# Reading a nanobody interface with a LytTR-type domain

Target, an HTH LytTR-type domain-containing protein from Hymenobacter: MRLAEVWLFEISGSYTQIYFDQHRPLIPRTLQHLEQRLDGRVFFRANRQQIINLNWVESIEPWFSNTLKIRLRGGPEVEVSRQQSGRFRELLSL

Starting binder, a 120-residue nanobody: QVQLVESGGGLVQAGGSLRLSCAASGSFKGVEIMGWYRQAPGKQREVVATSYLNRPDYYADSVKGRFTISRDNDKNTVDLQMNNLKPEDTADYYCRALAQIHWFSYRFYWGQGTQVTVSS

The site on the target includes a loop (Leu54 to Val57), the strand that follows it (Glu58 to Pro62), and the end of a helix (Arg89 to Leu92) leading into a short tail (Ser93 and Leu94). Target Arg41 contributes from a separate loop.

All structures and binding effects described here are computed, not measured. Residues are numbered sequentially along each chain, without an antibody numbering scheme. Each mutant is made from the best design so far, called the baseline, and compared with it.

## The helix, the tail and nearby loops

Binder Arg55, in CDR2, rests against target Leu91 and hydrogen-bonds to its backbone. Binder Arg96, in CDR3, only grazes the target's Leu54 to Val57 loop. How would R55W and R96D together change the interaction with the target?

Result: They are predicted to weaken it greatly, and the baseline stays. The mutant cannot be placed reliably on the target, so its contacts are unknown and neither edit can be singled out.

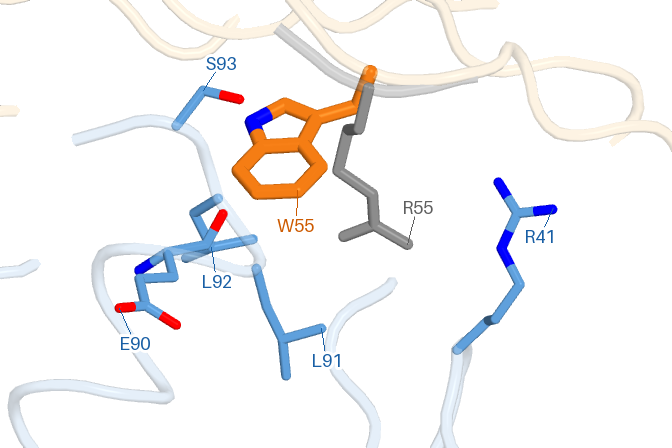
R55W overlaid on the baseline pose near target Arg41 and Glu90 to Ser93, with the old side chain gray, the new one orange and target residues blue. Throughout, dashed lines are the polar contacts of just the one model drawn; some don't hold up in repeat predictions, and the text doesn't count them.

Binder Tyr58, in CDR2, lies against target Arg41. Would you expect Y58A to destabilise the complex?

Result: No, predicted stability stays about the same, and the edit is not kept. Alanine makes no lasting target contact, which suggests that the ring contributes little.

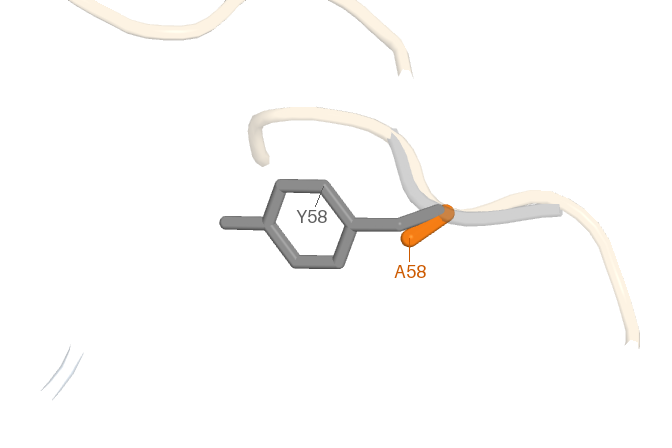
Y58A, with the old binder overlaid on the new pose and no target residue near enough to draw.

Binder Glu32, in CDR1, has no consistent contact with the target. Should you expect E32N to leave binding intact, or change it?

Result: Expect a change for the better, and E32N joins the baseline. The asparagine hydrogen-bonds to the backbone of target Ser93. Its neutral amide can donate a hydrogen bond where a carboxylate cannot, which probably explains the gain.

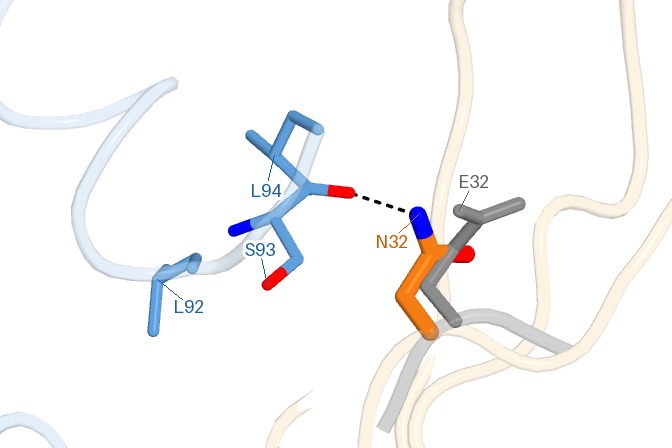
E32N beside target Leu92, Ser93 and Leu94.

Binder Asn54, in CDR2, just brushes target Ser93. How would N54R change the interaction?

Result: It is predicted to make little difference, so the baseline stays. The arginine lies against target Ser93, bonds to it through its own backbone, and hydrogen-bonds to the backbones of target Ser93 and Leu94. Extra contacts need not bring a net gain.

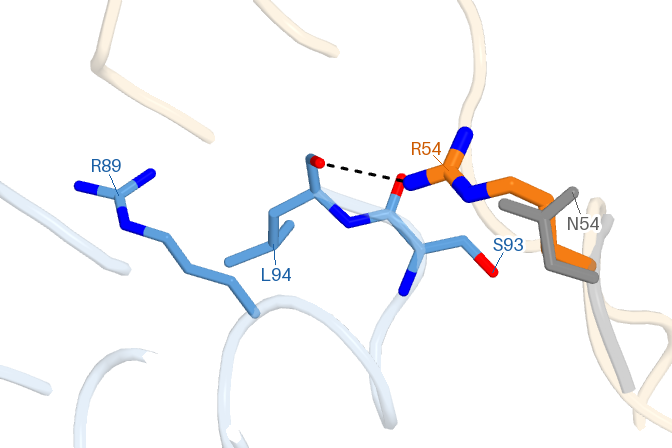
N54R near target Arg89, Ser93 and Leu94.

## CDR3 along the loop and strand

In the current baseline, binder Arg96 hydrogen-bonds to the backbones of target Asn55 and Val57, while binder Ser105 skims target Ile60 and Glu61. Would you expect R96W with S105V to destabilise the complex?

Result: Yes, a large destabilisation is predicted, and both edits are dropped. No dependable bound arrangement emerges. Both mutants that replace Arg96 fare this way, hinting that its long, hydrogen-donating side chain matters, but each carries a second edit.

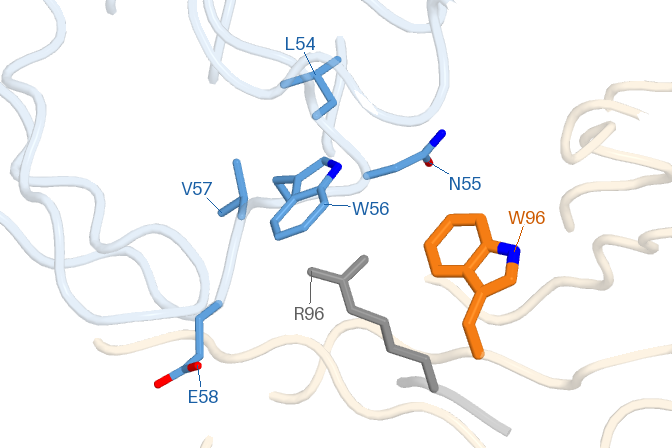
R96W beside target Leu54 to Glu58.

Binder Phe104 sits against target Pro62. Should you expect F104W to leave binding intact, or change it?

Result: Expect it to remain about intact, and the baseline stays. Tryptophan covers target Glu61 as well as Pro62, but the extra surface seems to offer no advantage.

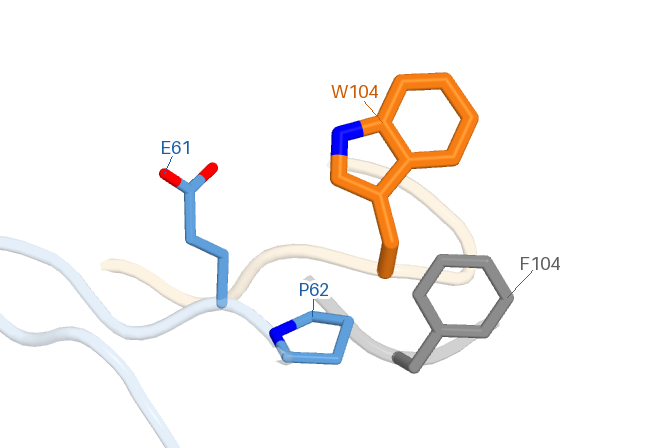
F104W beside target Glu61 and Pro62.

Binder Leu98 lightly touches target Ile60, Leu92 and Leu94. Binder Phe108 presses against target Val57 and Glu58, sharing a backbone hydrogen bond with the latter. How would L98A and F108M change the interaction?

Result: They are predicted to weaken it sharply, and neither is kept. Ala98 has no stable contact, and Met108 keeps the backbone bond and target Val57 but loses the packing on Glu58. Binder Tyr37 gains contact with target Asn55. Thinner hydrophobic packing is a plausible cause, though either edit could be responsible.

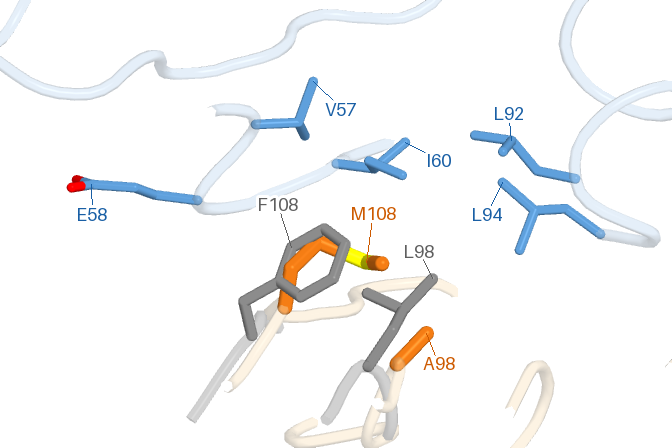
F108M and L98A among target Val57, Glu58, Ile60, Leu92 and Leu94.

## CDR1 at the tail

Binder Asn32 hydrogen-bonds to the backbone of target Ser93. Would you expect N32D to destabilise the complex?

Result: Yes, the complex is predicted to be less stable, so Asn32 stays. Aspartate only grazes target Leu92, Ser93 and Leu94. It has nearly the same shape as asparagine, so the missing donor or the added negative charge is the likely problem.

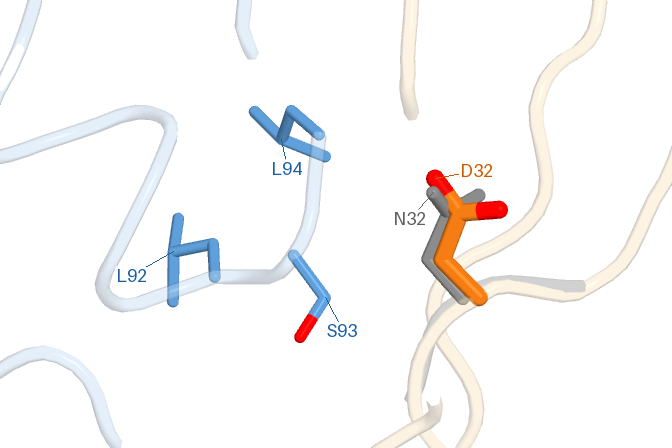
N32D near target Leu92, Ser93 and Leu94.

N32I replaces the same binder asparagine, the partner of target Ser93, with a branched hydrocarbon. Should you expect it to leave binding intact, or change it?

Result: Expect a change for the worse, and the edit is dropped. Isoleucine touches target Ser93 without the hydrogen bond, and binder Arg55 loses its bond to the target Leu91 backbone. Packing alone appears a poor substitute for the amide.

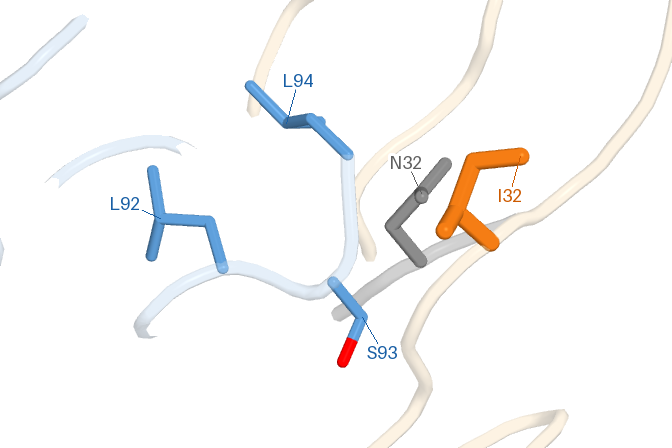
N32I near target Leu92, Ser93 and Leu94.

## CDR3 at target Ile60 and Pro62

Binder Tyr106 pairs its backbone with that of target Ile60 and lies against target Ile60 and Leu94. How would Y106I change the interaction?

Result: It is predicted to weaken it, so Tyr106 stays. Isoleucine retains those contacts, although binder Phe104 comes away from target Pro62. The contacts at position 106 do not explain the loss; perhaps the branched side chain shifts the loop.

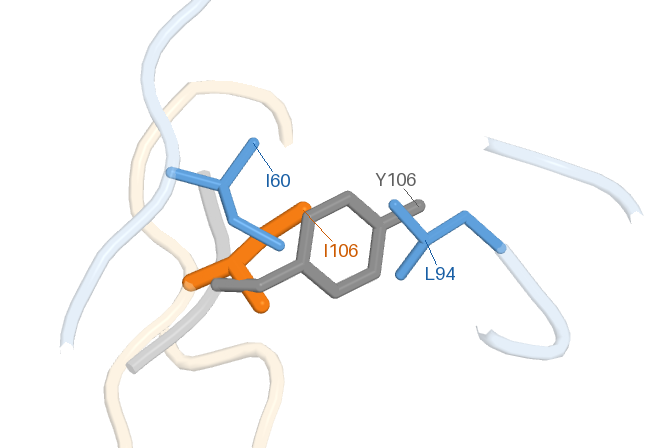
Y106I beside target Ile60 and Leu94.

F104Y adds a hydroxyl to the binder ring that rests on target Pro62. Would you expect it to destabilise the complex?

Result: No, computed stability is about the same, and the baseline stays. Tyrosine also rests on target Pro62, and the three aromatic residues appear interchangeable here.

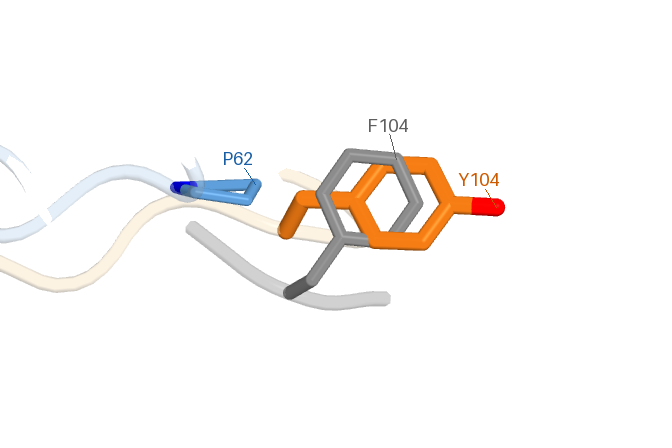
F104Y beside target Pro62.

F104G removes the side chain with which binder Phe104 meets target Pro62. Should you expect it to leave binding intact, or change it?

Result: Expect a large change for the better, and F104G enters the baseline. Glycine only skims target Ile60 to Pro62, but binder Asn32 now packs against target Ser93, and binder Tyr37 against target Asn55. Less bulk or greater backbone freedom may let the whole nanobody settle more favourably.

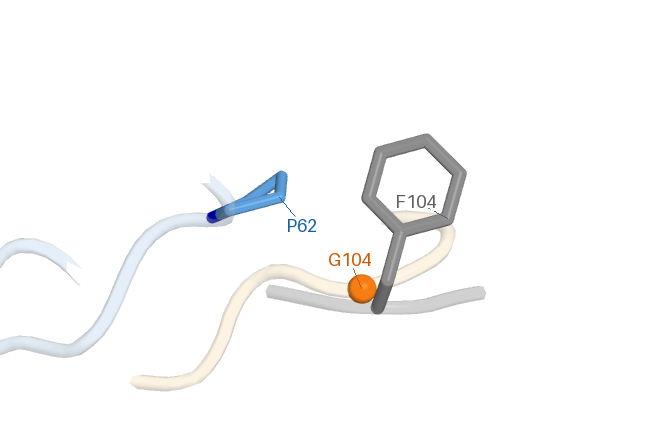
F104G beside target Pro62.

## Across the helix, tail and strand

Binder Ile33 contacts target Leu92, and binder Tyr52 brushes target Leu91 and Ser93. Binder Leu53 lies against target Ser93 and bonds to it through its own backbone. How would I33R, Y52F and L53G change the interaction?

Result: They are predicted to weaken it greatly, and all are dropped. Arg33 still meets target Leu92 and Phe52 gains a backbone bond to target Ser93, while Gly53 loses contact. A charge beside leucine or the lost packing could be costly, but the effects cannot be separated.

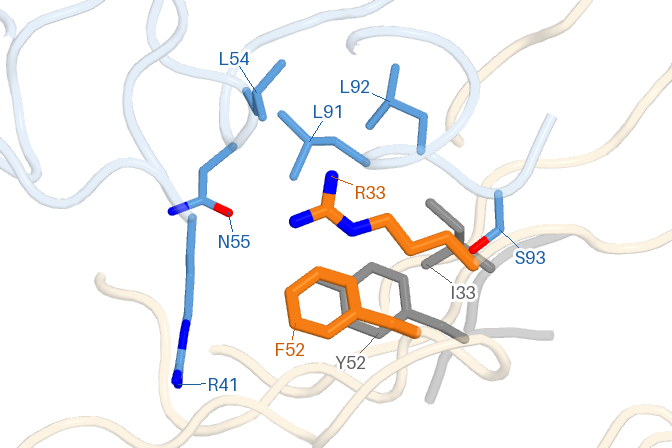
I33R and Y52F near target Arg41, Leu54, Asn55 and Leu91 to Ser93.

Binder Ser105 now hydrogen-bonds to target Glu61. Would you expect S105T to destabilise the complex?

Result: Yes, lower stability is predicted, so serine stays. Threonine only grazes target Ile60 to Pro62, losing the hydrogen bond, and binder Arg45 leaves target Trp56. The added methyl group may disturb the wider fit of this baseline.

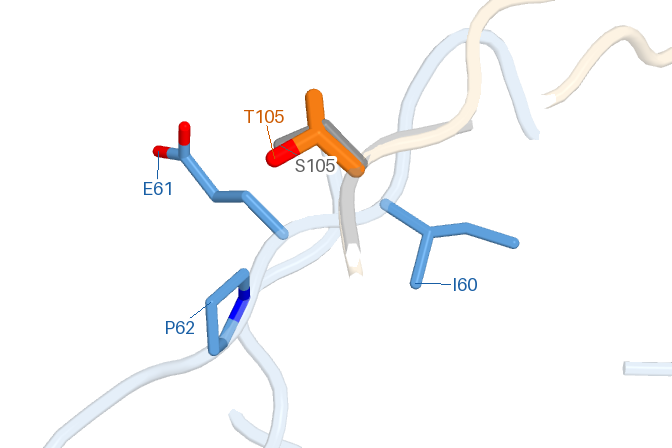
S105T beside target Ile60, Glu61 and Pro62.

Binder Asn54 now touches and hydrogen-bonds to target Ser93, and binder Tyr58 scarcely reaches target Arg41. Binder Phe108 covers target Val57 and Glu58, pairing backbones with the latter. Should you expect N54R, Y58N and F108Y to leave binding intact, or change it?

Result: Expect a change for the better, and all three are carried forward. Arg54 hydrogen-bonds to target Ser93 and Leu94, Asn58 brushes target Arg41 and Val42, and Tyr108 preserves the phenylalanine's contacts. Binder Asn32 and Tyr37 lose their packing on target Ser93 and Asn55, respectively. N54R alone made little difference in an earlier baseline, and the source of this gain is unresolved.

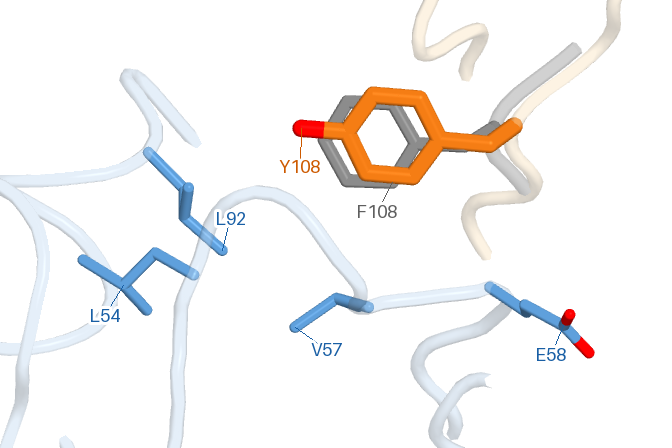
F108Y among target Leu54, Val57, Glu58 and Leu92.

In this new baseline, binder Ser105 still hydrogen-bonds to target Glu61. How would S105T change the interaction here?

Result: It is predicted to leave it about the same, and the edit is not kept. Threonine again loses the bond and only skims target Ile60 to Pro62. The cost of this edit therefore seems to depend on the surrounding design.

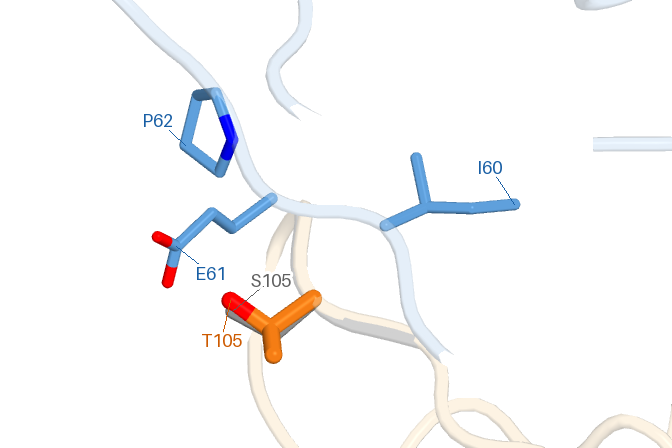
S105T near target Ile60, Glu61 and Pro62.

Binder Ile33 rests on target Leu92. Binder Arg55 lies against target Leu91 and hydrogen-bonds to the backbones of target Arg41 and Leu91. Would you expect I33V with R55L to destabilise the complex?

Result: No, the complex is predicted to be stabilised, and both edits join the baseline. Val33 keeps contact with target Leu92, and Leu55 packs against target Arg41 and Leu91. Binder Asn32 regains its packing on target Ser93, the backbone of binder Pro56 bonds to target Arg41, and binder Lys64 no longer sits close to that arginine. Less positive charge near it may help, although neither edit is tested alone.

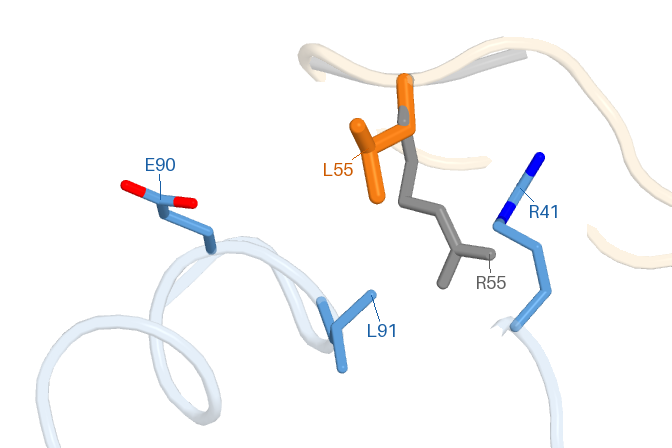
R55L beside target Arg41, Glu90 and Leu91.

Binder Tyr108 lies across target Val57 and Glu58 and pairs backbones with the latter. Should you expect Y108H to leave binding intact, or change it?

Result: Expect a large change for the worse, so Tyr108 stays. Histidine keeps the pairing and adds a hydrogen bond to the target Val57 backbone, but loses the packing. Binder Arg45 and Val47 also come away from target Trp56 and Asn55, respectively. The smaller, more polar ring probably covers this patch poorly.

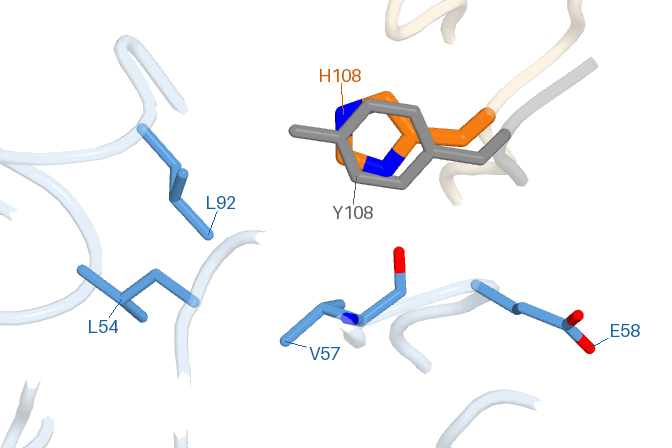
Y108H among target Leu54, Val57, Glu58 and Leu92.

## The whole interface

The best design carries E32N, I33V, N54R, R55L, Y58N, F104G and F108Y. It is predicted to bind far better than the starting nanobody, and its interface is modelled with confidence.

Its sequence: QVQLVESGGGLVQAGGSLRLSCAASGSFKGVNVMGWYRQAPGKQREVVATSYLRLPDNYADSVKGRFTISRDNDKNTVDLQMNNLKPEDTADYYCRALAQIHWGSYRYYWGQGTQVTVSS

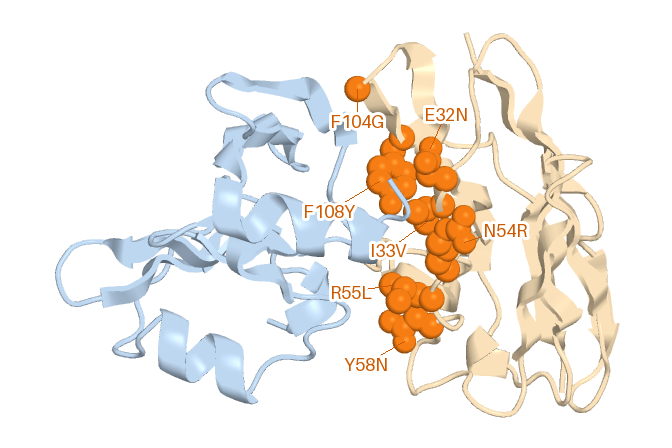
The whole final complex, with the target pale blue, the binder pale orange and the side chains that differ from the start as orange spheres.

Along the target strand, the predictions favour backbone pairing from binder positions 106 and 108 to target Ile60 and Glu58, supported by large aromatic side chains: tyrosine at 106, and tyrosine or phenylalanine at 108. They favour glycine over an aromatic ring at binder position 104, while the advantage of serine at 105 depends on context. Binder Arg96, bonded to the target loop's backbone, and binder Leu98, against target Ile60, seem worth retaining, though neither is edited alone. Framework residues Tyr37, Arg45 and Trp110 of the binder gather around target Trp56, but their contribution is untested.

At the helix and tail, the predictions favour a neutral hydrogen-bond donor, asparagine, at binder position 32, facing the target Ser93 backbone. On the weaker evidence of combined edits, they also favour aliphatic side chains at binder positions 33, 53 and 55, against target Leu92, Ser93 and Leu91, respectively.

In the binder, the predictions argue against aspartate or isoleucine at 32, isoleucine at 106, histidine at 108 and, more tentatively, positive charge close to target Arg41.